Side-chain replacements in a minibinder against NrdR

The site on the bacterial transcriptional repressor NrdR posed a problem of mixed chemistry. Its largely helical surface set lysines and arginines among aliphatic and aromatic side chains, so a binder had to cover nonpolar groups while leaving the neighbouring charges with either water or a partner. All structures and outcomes described here were predicted by computation, and none was measured in an experiment.

The target sequence was: MKCPFCGAIDTQVIDSRVNEEGDSIRRRRRCPSCDKRFTTYETAELRMPQVVKQNGTREEFDRAKVRTSFMRALHKRPVPTEFVDQAIERIAQKVLGLGDREVPSRQMGEMVMHELYKLDKVAYIRFASVYRSFQDVDDFRDVIRDLDK

The starting minibinder, 63 residues long, was: GPIKTVDEFDDFFDQMAAALLKGDEAEIRRVLAKYGFDPNDPDGALEYALRALMEVDAELRNL

The two are predicted to dock like this:
Amino acid sequence: MKCPFCGAIDTQVIDSRVNEEGDSIRRRRRCPSCDKRFTTYETAELRMPQVVKQNGTREEFDRAKVRTSFMRALHKRPVPTEFVDQAIERIAQKVLGLGDREVPSRQMGEMVMHELYKLDKVAYIRFASVYRSFQDVDDFRDVIRDLDK
Amino acid sequence: GPIKTVDEFDDFFDQMAAALLKGDEAEIRRVLAKYGFDPNDPDGALEYALRALMEVDAELRNL
Repeated sequence: MKCPFCGAIDTQVIDSRVNEEGDSIRRRRRCPSCDKRFTTYETAELRMPQVVKQNGTREEFDRAKVRTSFMRALHKRPVPTEFVDQAIERIAQKVLGLGDREVPSRQMGEMVMHELYKLDKVAYIRFASVYRSFQDVDDFRDVIRDLDK
Repeated sequence: GPIKTVDEFDDFFDQMAAALLKGDEAEIRRVLAKYGFDPNDPDGALEYALRALMEVDAELRNL
């Protein structure tokens, strides 16, 4: 790494420590040319994939948009916001774990439904009816029958 | 339909879906009557609910 004081190219690491969370490395460096010391922090650079909408357009992955979808489906349901936030983080980690630069919005919807199924059956039905474009009452009754197992 | 506000719709849908999940026929009839639907025609109320959801929550399809 280049020295920020004199521009020498090969500064030396003299100490490295991982923080308590395990996600950042603090390094103490010394420049052999000017003998000055400085600190650097090394963290992972992670980029969320873009979401490919059904019309083919792309949007940035947005936790706030995912949260809005949960809150609409869970309106007036007895589900603590902490559980919603944990569900959003599980989705975000799953999306990162795919390793792709893009994720289809259909796959996003399936992840949201998977989490809603665990949180509240009524909210799951509400989301599924819109997301899967239920055509008639039989679709409601089929989903309810499958949930009652 | 007989439901006039989004808040009333949310209350109706929550009660109706919960009653259907339990298979509680008496509660289904009670909810239908409470919100101005025919207690003998739950399918009519569910068809109304489907159409209302498609309008109110359309953005859920664009997640």

The binder met the target through its first helix, its third helix and a short C-terminal tail. Each design was compared with the parent sequence, meaning the best design up to that point.

Asp43Glu/Met54Phe, two replacements in the third helix, was expected to hurt. Glu43 kept the aspartate's contact with target Val137 and its salt bridge to target Arg141. Met54 had rested against target Val130 and Ser133, whereas Phe54 only grazed Ser133. A rigid ring may have fitted less well than flexible methionine, although neither replacement was tried alone. New contacts from binder Phe13 to target Ile125 and binder Leu63 to target Tyr131 did not compensate.

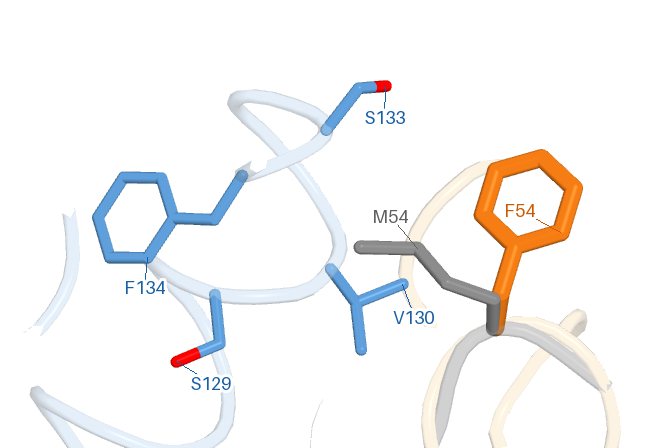
Met54Phe is shown near target Val130 and Ser133, with the old side chain in gray, the new one in orange and target residues in blue. Only one of the repeated predictions is pictured each time, with dashes for its possible hydrogen bonds; the text goes by what most predictions agree on, which may be fewer bonds.

Leu60Glu, near the end of the third helix, was also expected to hurt. Leucine had lain against target Ser69, Phe127 and Val130, while glutamate merely brushed target Arg72 and formed no salt bridge. Binder Asp10, Leu53 and Met54 each lost a packing contact too. The likely cost was giving up nonpolar packing for a charge that found no partner.

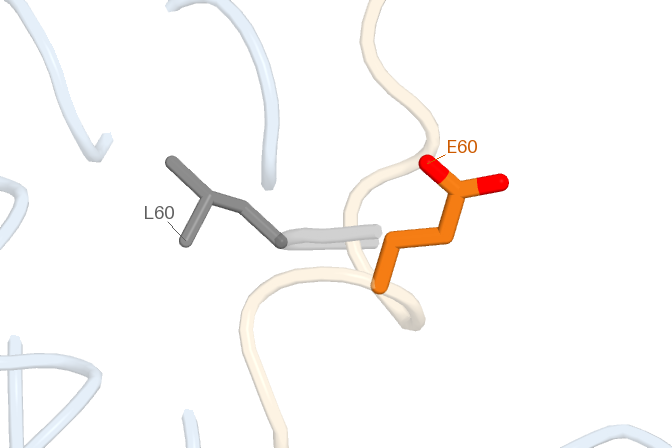
Leu60Glu is shown with the old binder laid onto the new pose and no target residue close enough to draw.

In the first helix, Asp11Trp/Phe13Gln was expected to hurt badly. Asp11 had formed a salt bridge with target Lys76, and Phe13 had sat among target Val122, Arg126 and Phe140. The altered binder could not be placed reliably on the target. Exchanging a well-packed aromatic ring for a polar amide was a plausible cause, but the bulky tryptophan may have contributed.

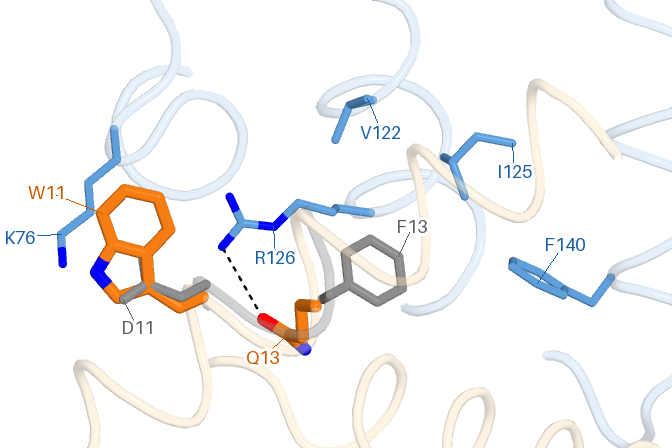
Asp11Trp/Phe13Gln is shown with target Lys76, Val122, Ile125, Arg126 and Phe140.

The design carrying Leu21Glu/Met54Ile was expected to hurt severely as well. Leu21, in the first helix, had touched target Lys121, Ile125 and Leu147, and Met54 had covered target Val130 and Ser133. No dependable arrangement of the new complex emerged. A carboxylate would be costly to bury beside isoleucine and leucine, though its effect could not be separated from that of the branched side chain at position 54.

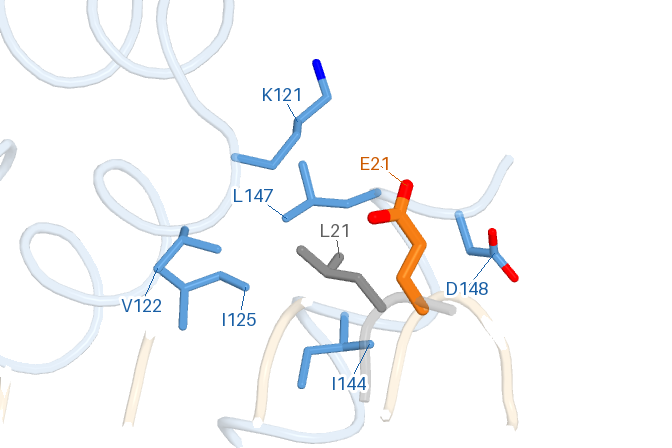
Leu21Glu is shown near target Lys121, Ile125 and Leu147, with the variant laid onto the earlier design's pose.

Glu47Arg, in the third helix, was expected to help, and this design became the parent sequence. Glutamate had hardly reached target Val137, whereas arginine packed against it. No new salt bridge appeared, so the benefit may have come from the longer side chain laying its methylene groups on the valine.

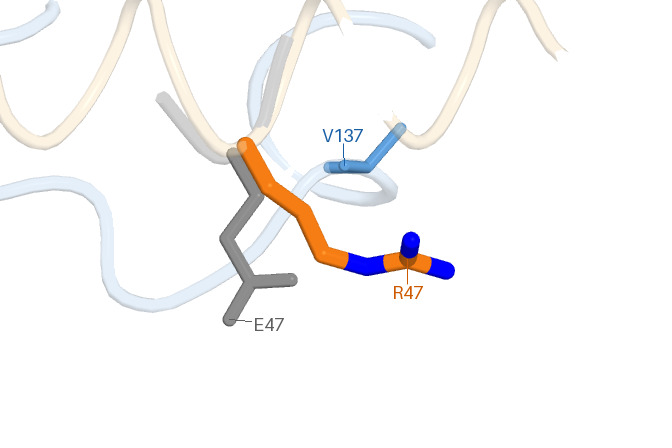
Glu47Arg is shown beside target Val137.

One helical turn farther along, Leu50Ala was expected to hurt greatly. Leucine had nestled against target Phe134, Asp136 and Phe140, but alanine made only glancing contact with Phe134. Binder Arg47 also lost its contact with target Val137, and binder Asn62 its backbone hydrogen bond to target Lys65, despite some new packing elsewhere. A methyl group was probably too small to fill the space beside the two aromatic rings.

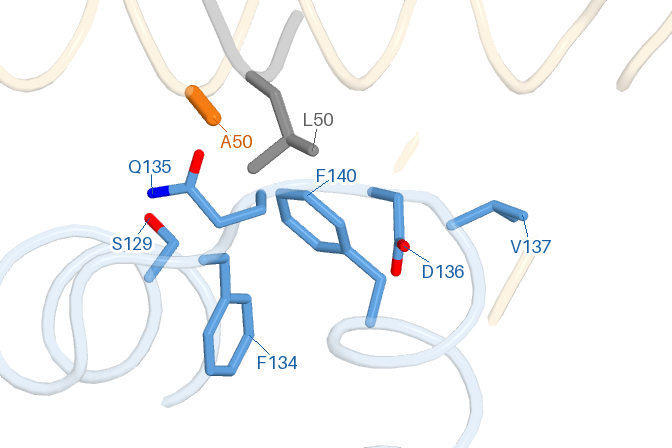
Leu50Ala is shown with target residues including Phe134, Asp136 and Phe140.

Leu60Phe was expected to help, and it joined Arg47 in the parent sequence. The ring kept leucine's contacts with target Ser69, Phe127 and Val130 and extended to target Arg72, Ala73 and Arg126. Together with the glutamate result, this suggested a roomy patch that rewarded a broad nonpolar side chain. The arginines were compatible with that reading, since their long stems and flat charged ends can both lie against an aromatic ring.

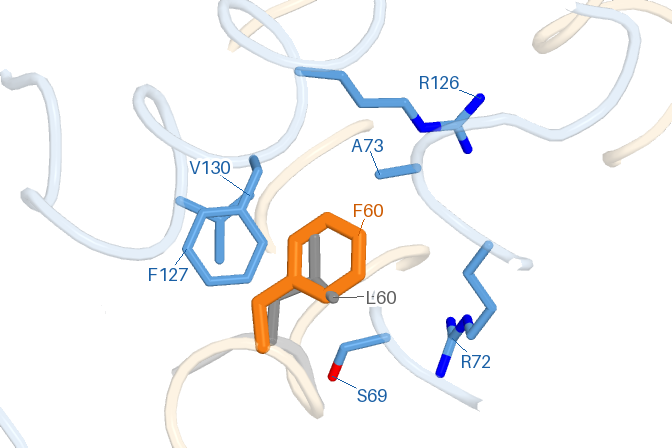
Leu60Phe is shown among target Ser69, Arg72, Ala73, Arg126, Phe127 and Val130.

Made together, Asp14Asn/Leu46Ile was expected to help, and both replacements were carried forward. In the first helix, Asn14 gave up the aspartate's salt bridge to target Arg77 but still lay against that residue, while adding a hydrogen bond to the backbone of target His75 and a contact with target Val122. Unlike a carboxylate, an amide can donate a hydrogen bond to a backbone carbonyl. In the third helix, Ile46 kept leucine's contact with target Val137 and also reached Phe140 and Arg141. Elsewhere, binder Phe13 gained target Ile125 and binder Leu53 lost target Phe140. Either replacement, or both, could have supplied the benefit.

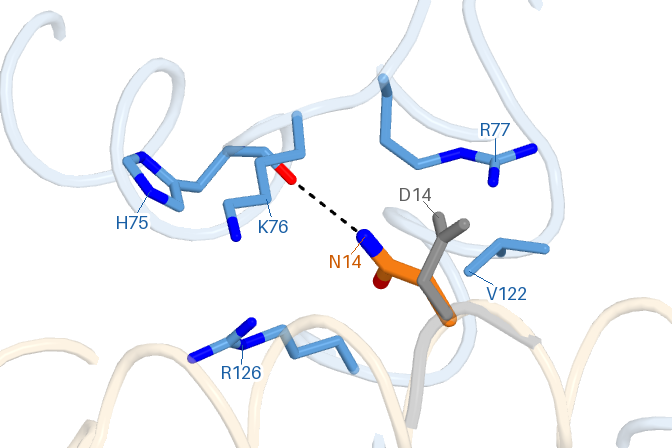
Asp14Asn is shown with target His75, Lys76, Arg77, Val122 and Arg126.

At the C terminus, Leu63Val was expected to make little difference, and the parent sequence stayed as it was. Valine preserved the backbone hydrogen bond to target Lys53 and the packing against target Val66, Val112 and Phe127, and it added Tyr131. The smaller side chain apparently did much the same job.

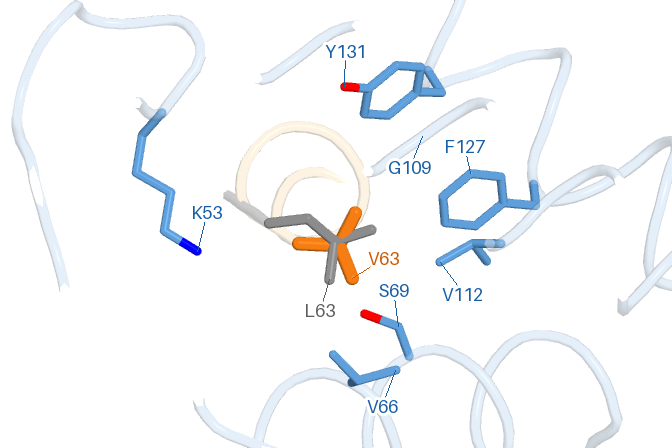
Leu63Val is shown with target residues including Lys53, Val66, Val112, Phe127 and Tyr131.

Asp11Ala was expected neither to help nor to hurt. It removed the salt bridge to target Lys76 and left position 11 without a lasting contact, while binder Leu21 slipped away from target Val122. The ion pair seemed to contribute little, as is common where water competes for both charges. Its loss was therefore unlikely to explain the earlier Asp11Trp/Phe13Gln result.

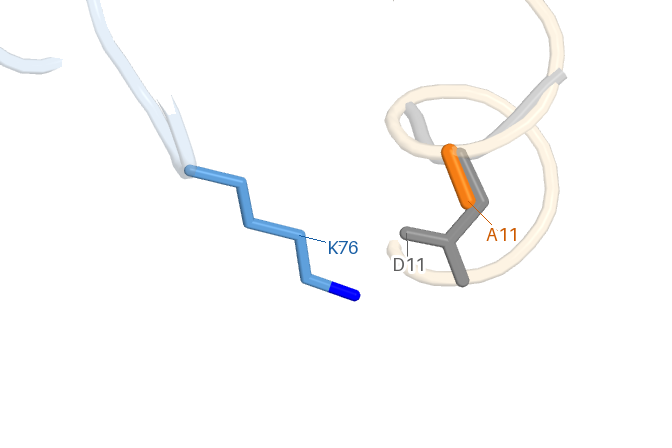
Asp11Ala is shown beside target Lys76.

With Leu63Met, no appreciable change was expected. Methionine retained the backbone hydrogen bond to target Lys53 and the contacts with target Val66 and Phe127, trading Val112 for Ser69. As with valine, a different nonpolar shape appeared to be acceptable here.

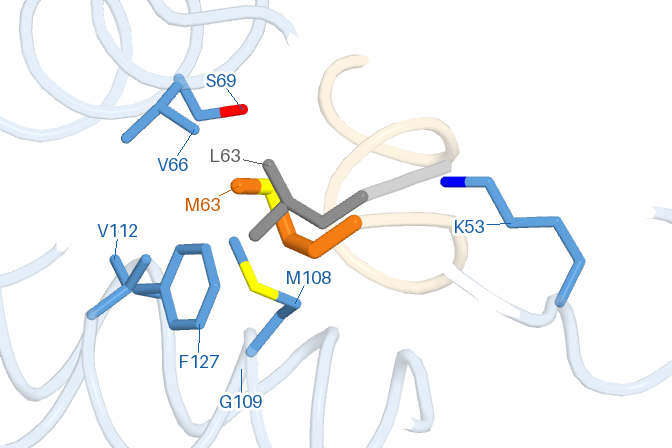
Leu63Met is shown with target residues including Val66, Ser69, Val112 and Phe127.

Ala58Glu, in the third helix, was expected to be neutral. Neither alanine nor glutamate made a persistent contact with the target, so the added charge presumably remained in solvent.

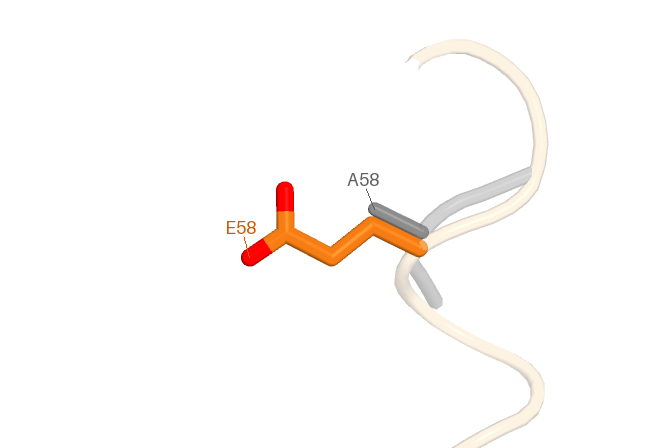
Ala58Glu is shown with no target residue near enough to draw.

Little effect was expected from Leu63Thr. Threonine lost the backbone hydrogen bond to target Lys53 and the packing against target Val66 and Val112, but it kept Phe127 and both touched and hydrogen-bonded to target Ser69. The new polar contact may have offset the losses, or the terminal side chain may simply have mattered little.

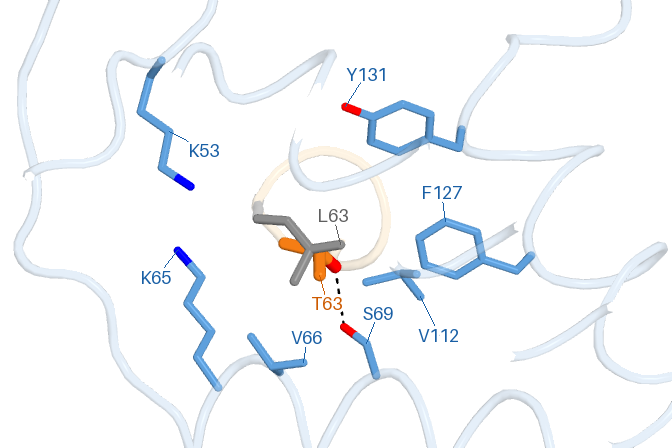
Leu63Thr is shown with target residues including Lys53, Val66, Ser69 and Phe127.

The pair Leu50Arg/Leu63Ser was expected to hurt a great deal. In the parent sequence, Leu50 had met target Phe134, Asp136 and Phe140, and Leu63 had met target Val66, Val112 and Phe127. The variant had no trustworthy placement from which to read contacts. Given the sensitivity of position 50 to alanine and the tolerance of position 63, a charge forced against the aromatic patch was the likelier cause, although serine was never tested alone.

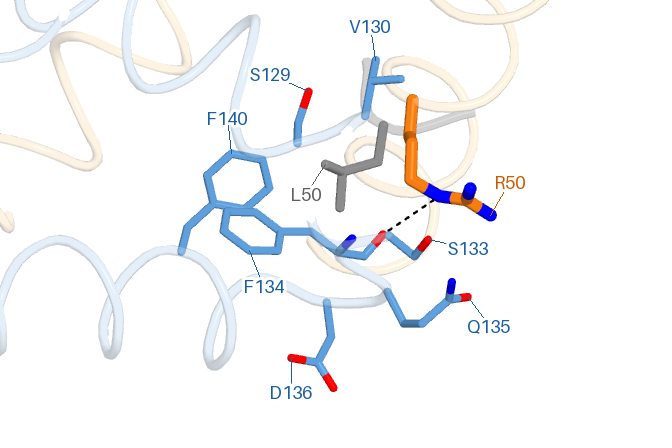
Leu50Arg is shown with target residues including Phe134, Asp136 and Phe140.

Glu59Val, late in the third helix, was expected to leave binding about the same. Glutamate had only skimmed target Ser69 and Arg72, and valine only skimmed Ser69. The position seemed too peripheral for either its charge or its nonpolar surface to count.

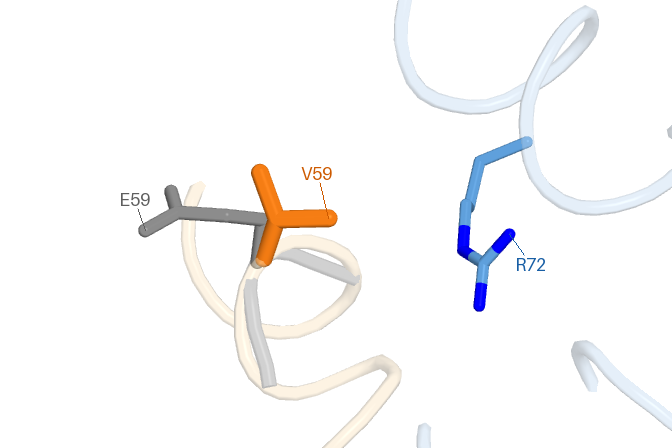
Glu59Val is shown beside target Arg72.

For Asp10Glu, in the first helix, the expectation was no real change. Both acids lay against target His75 and formed a salt bridge with target Arg126. The longer glutamate added a hydrogen bond to that histidine and packing against the arginine, and the contacts did not explain why this brought no benefit.

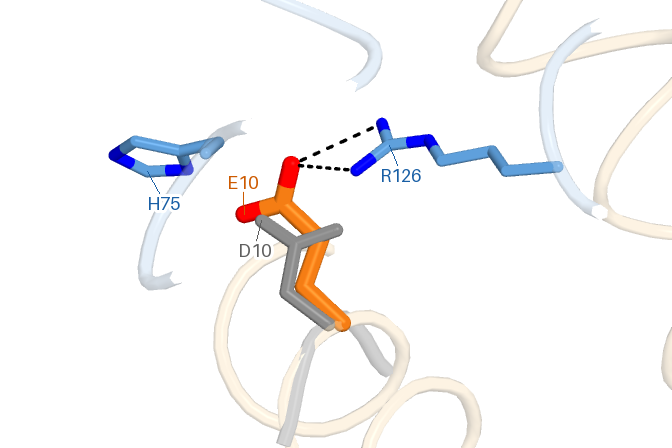
Asp10Glu is shown with target His75 and Arg126.

In the tail, Asn62Asp was expected to have little effect. Asparagine had made a backbone hydrogen bond to target Lys53. Aspartate kept it, added another to target Lys65 and formed salt bridges with both lysines. Near a chain end, the cost of ordering and desolvating these groups may have cancelled their attraction.

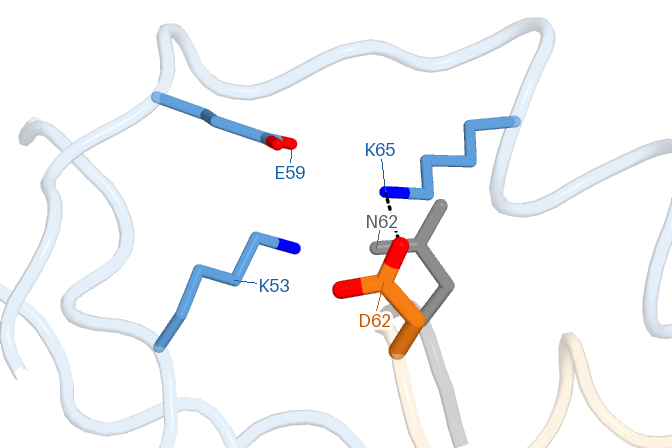
Asn62Asp is shown with target Lys53, Glu59 and Lys65.

Asn62Glu was likewise expected neither to help nor to hurt. Glutamate made backbone hydrogen bonds to target Lys53 and Lys65, where asparagine had bonded only to Lys53, but it formed no salt bridge. The two acids together suggested that negative charge here offered little.

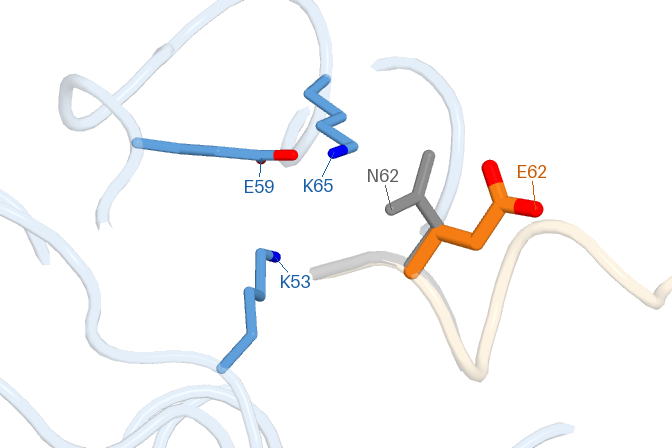
Asn62Glu is shown with target Lys53, Glu59 and Lys65.

The best design overall carried Asp14Asn/Leu46Ile/Glu47Arg/Leu60Phe. It was predicted to be far better than the starting binder, and its interface was modelled with confidence.

Its sequence was: GPIKTVDEFDDFFNQMAAALLKGDEAEIRRVLAKYGFDPNDPDGAIRYALRALMEVDAEFRNL

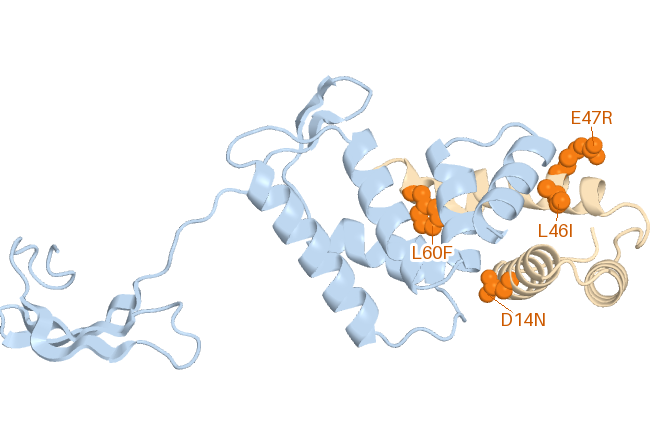
The whole final complex is shown with the target in pale blue, the binder in pale orange and the side chains that differ from the start as orange spheres.

The predictions favored a binder that laid substantial nonpolar side chains along this site. The clearest cases were leucine at binder position 50, against target Phe134 and Phe140, and phenylalanine at position 60, spanning target Ala73, Phe127 and Val130. Binder Phe13, Leu21 and Met54 also appeared worth keeping, though that evidence came only from paired replacements. Arginine was preferred to glutamate at position 47, beside target Val137, and binder Asn14 and Ile46 were favored as a pair. Binder Asp10 and Asp57 supplied acidic partners for target Arg126, but the need for those charges was not tested.

The changes to avoid, by these predictions, were shrinking position 50 and making position 60 acidic, and probably also putting polar or charged groups at positions 13, 21 and 50. Binder positions 11, 58, 59, 62 and 63 accepted the single replacements tried without clear gain or loss. Despite the target's many basic residues, adding or removing peripheral salt bridges did little for predicted binding, which depended more on how well the nonpolar patches were filled.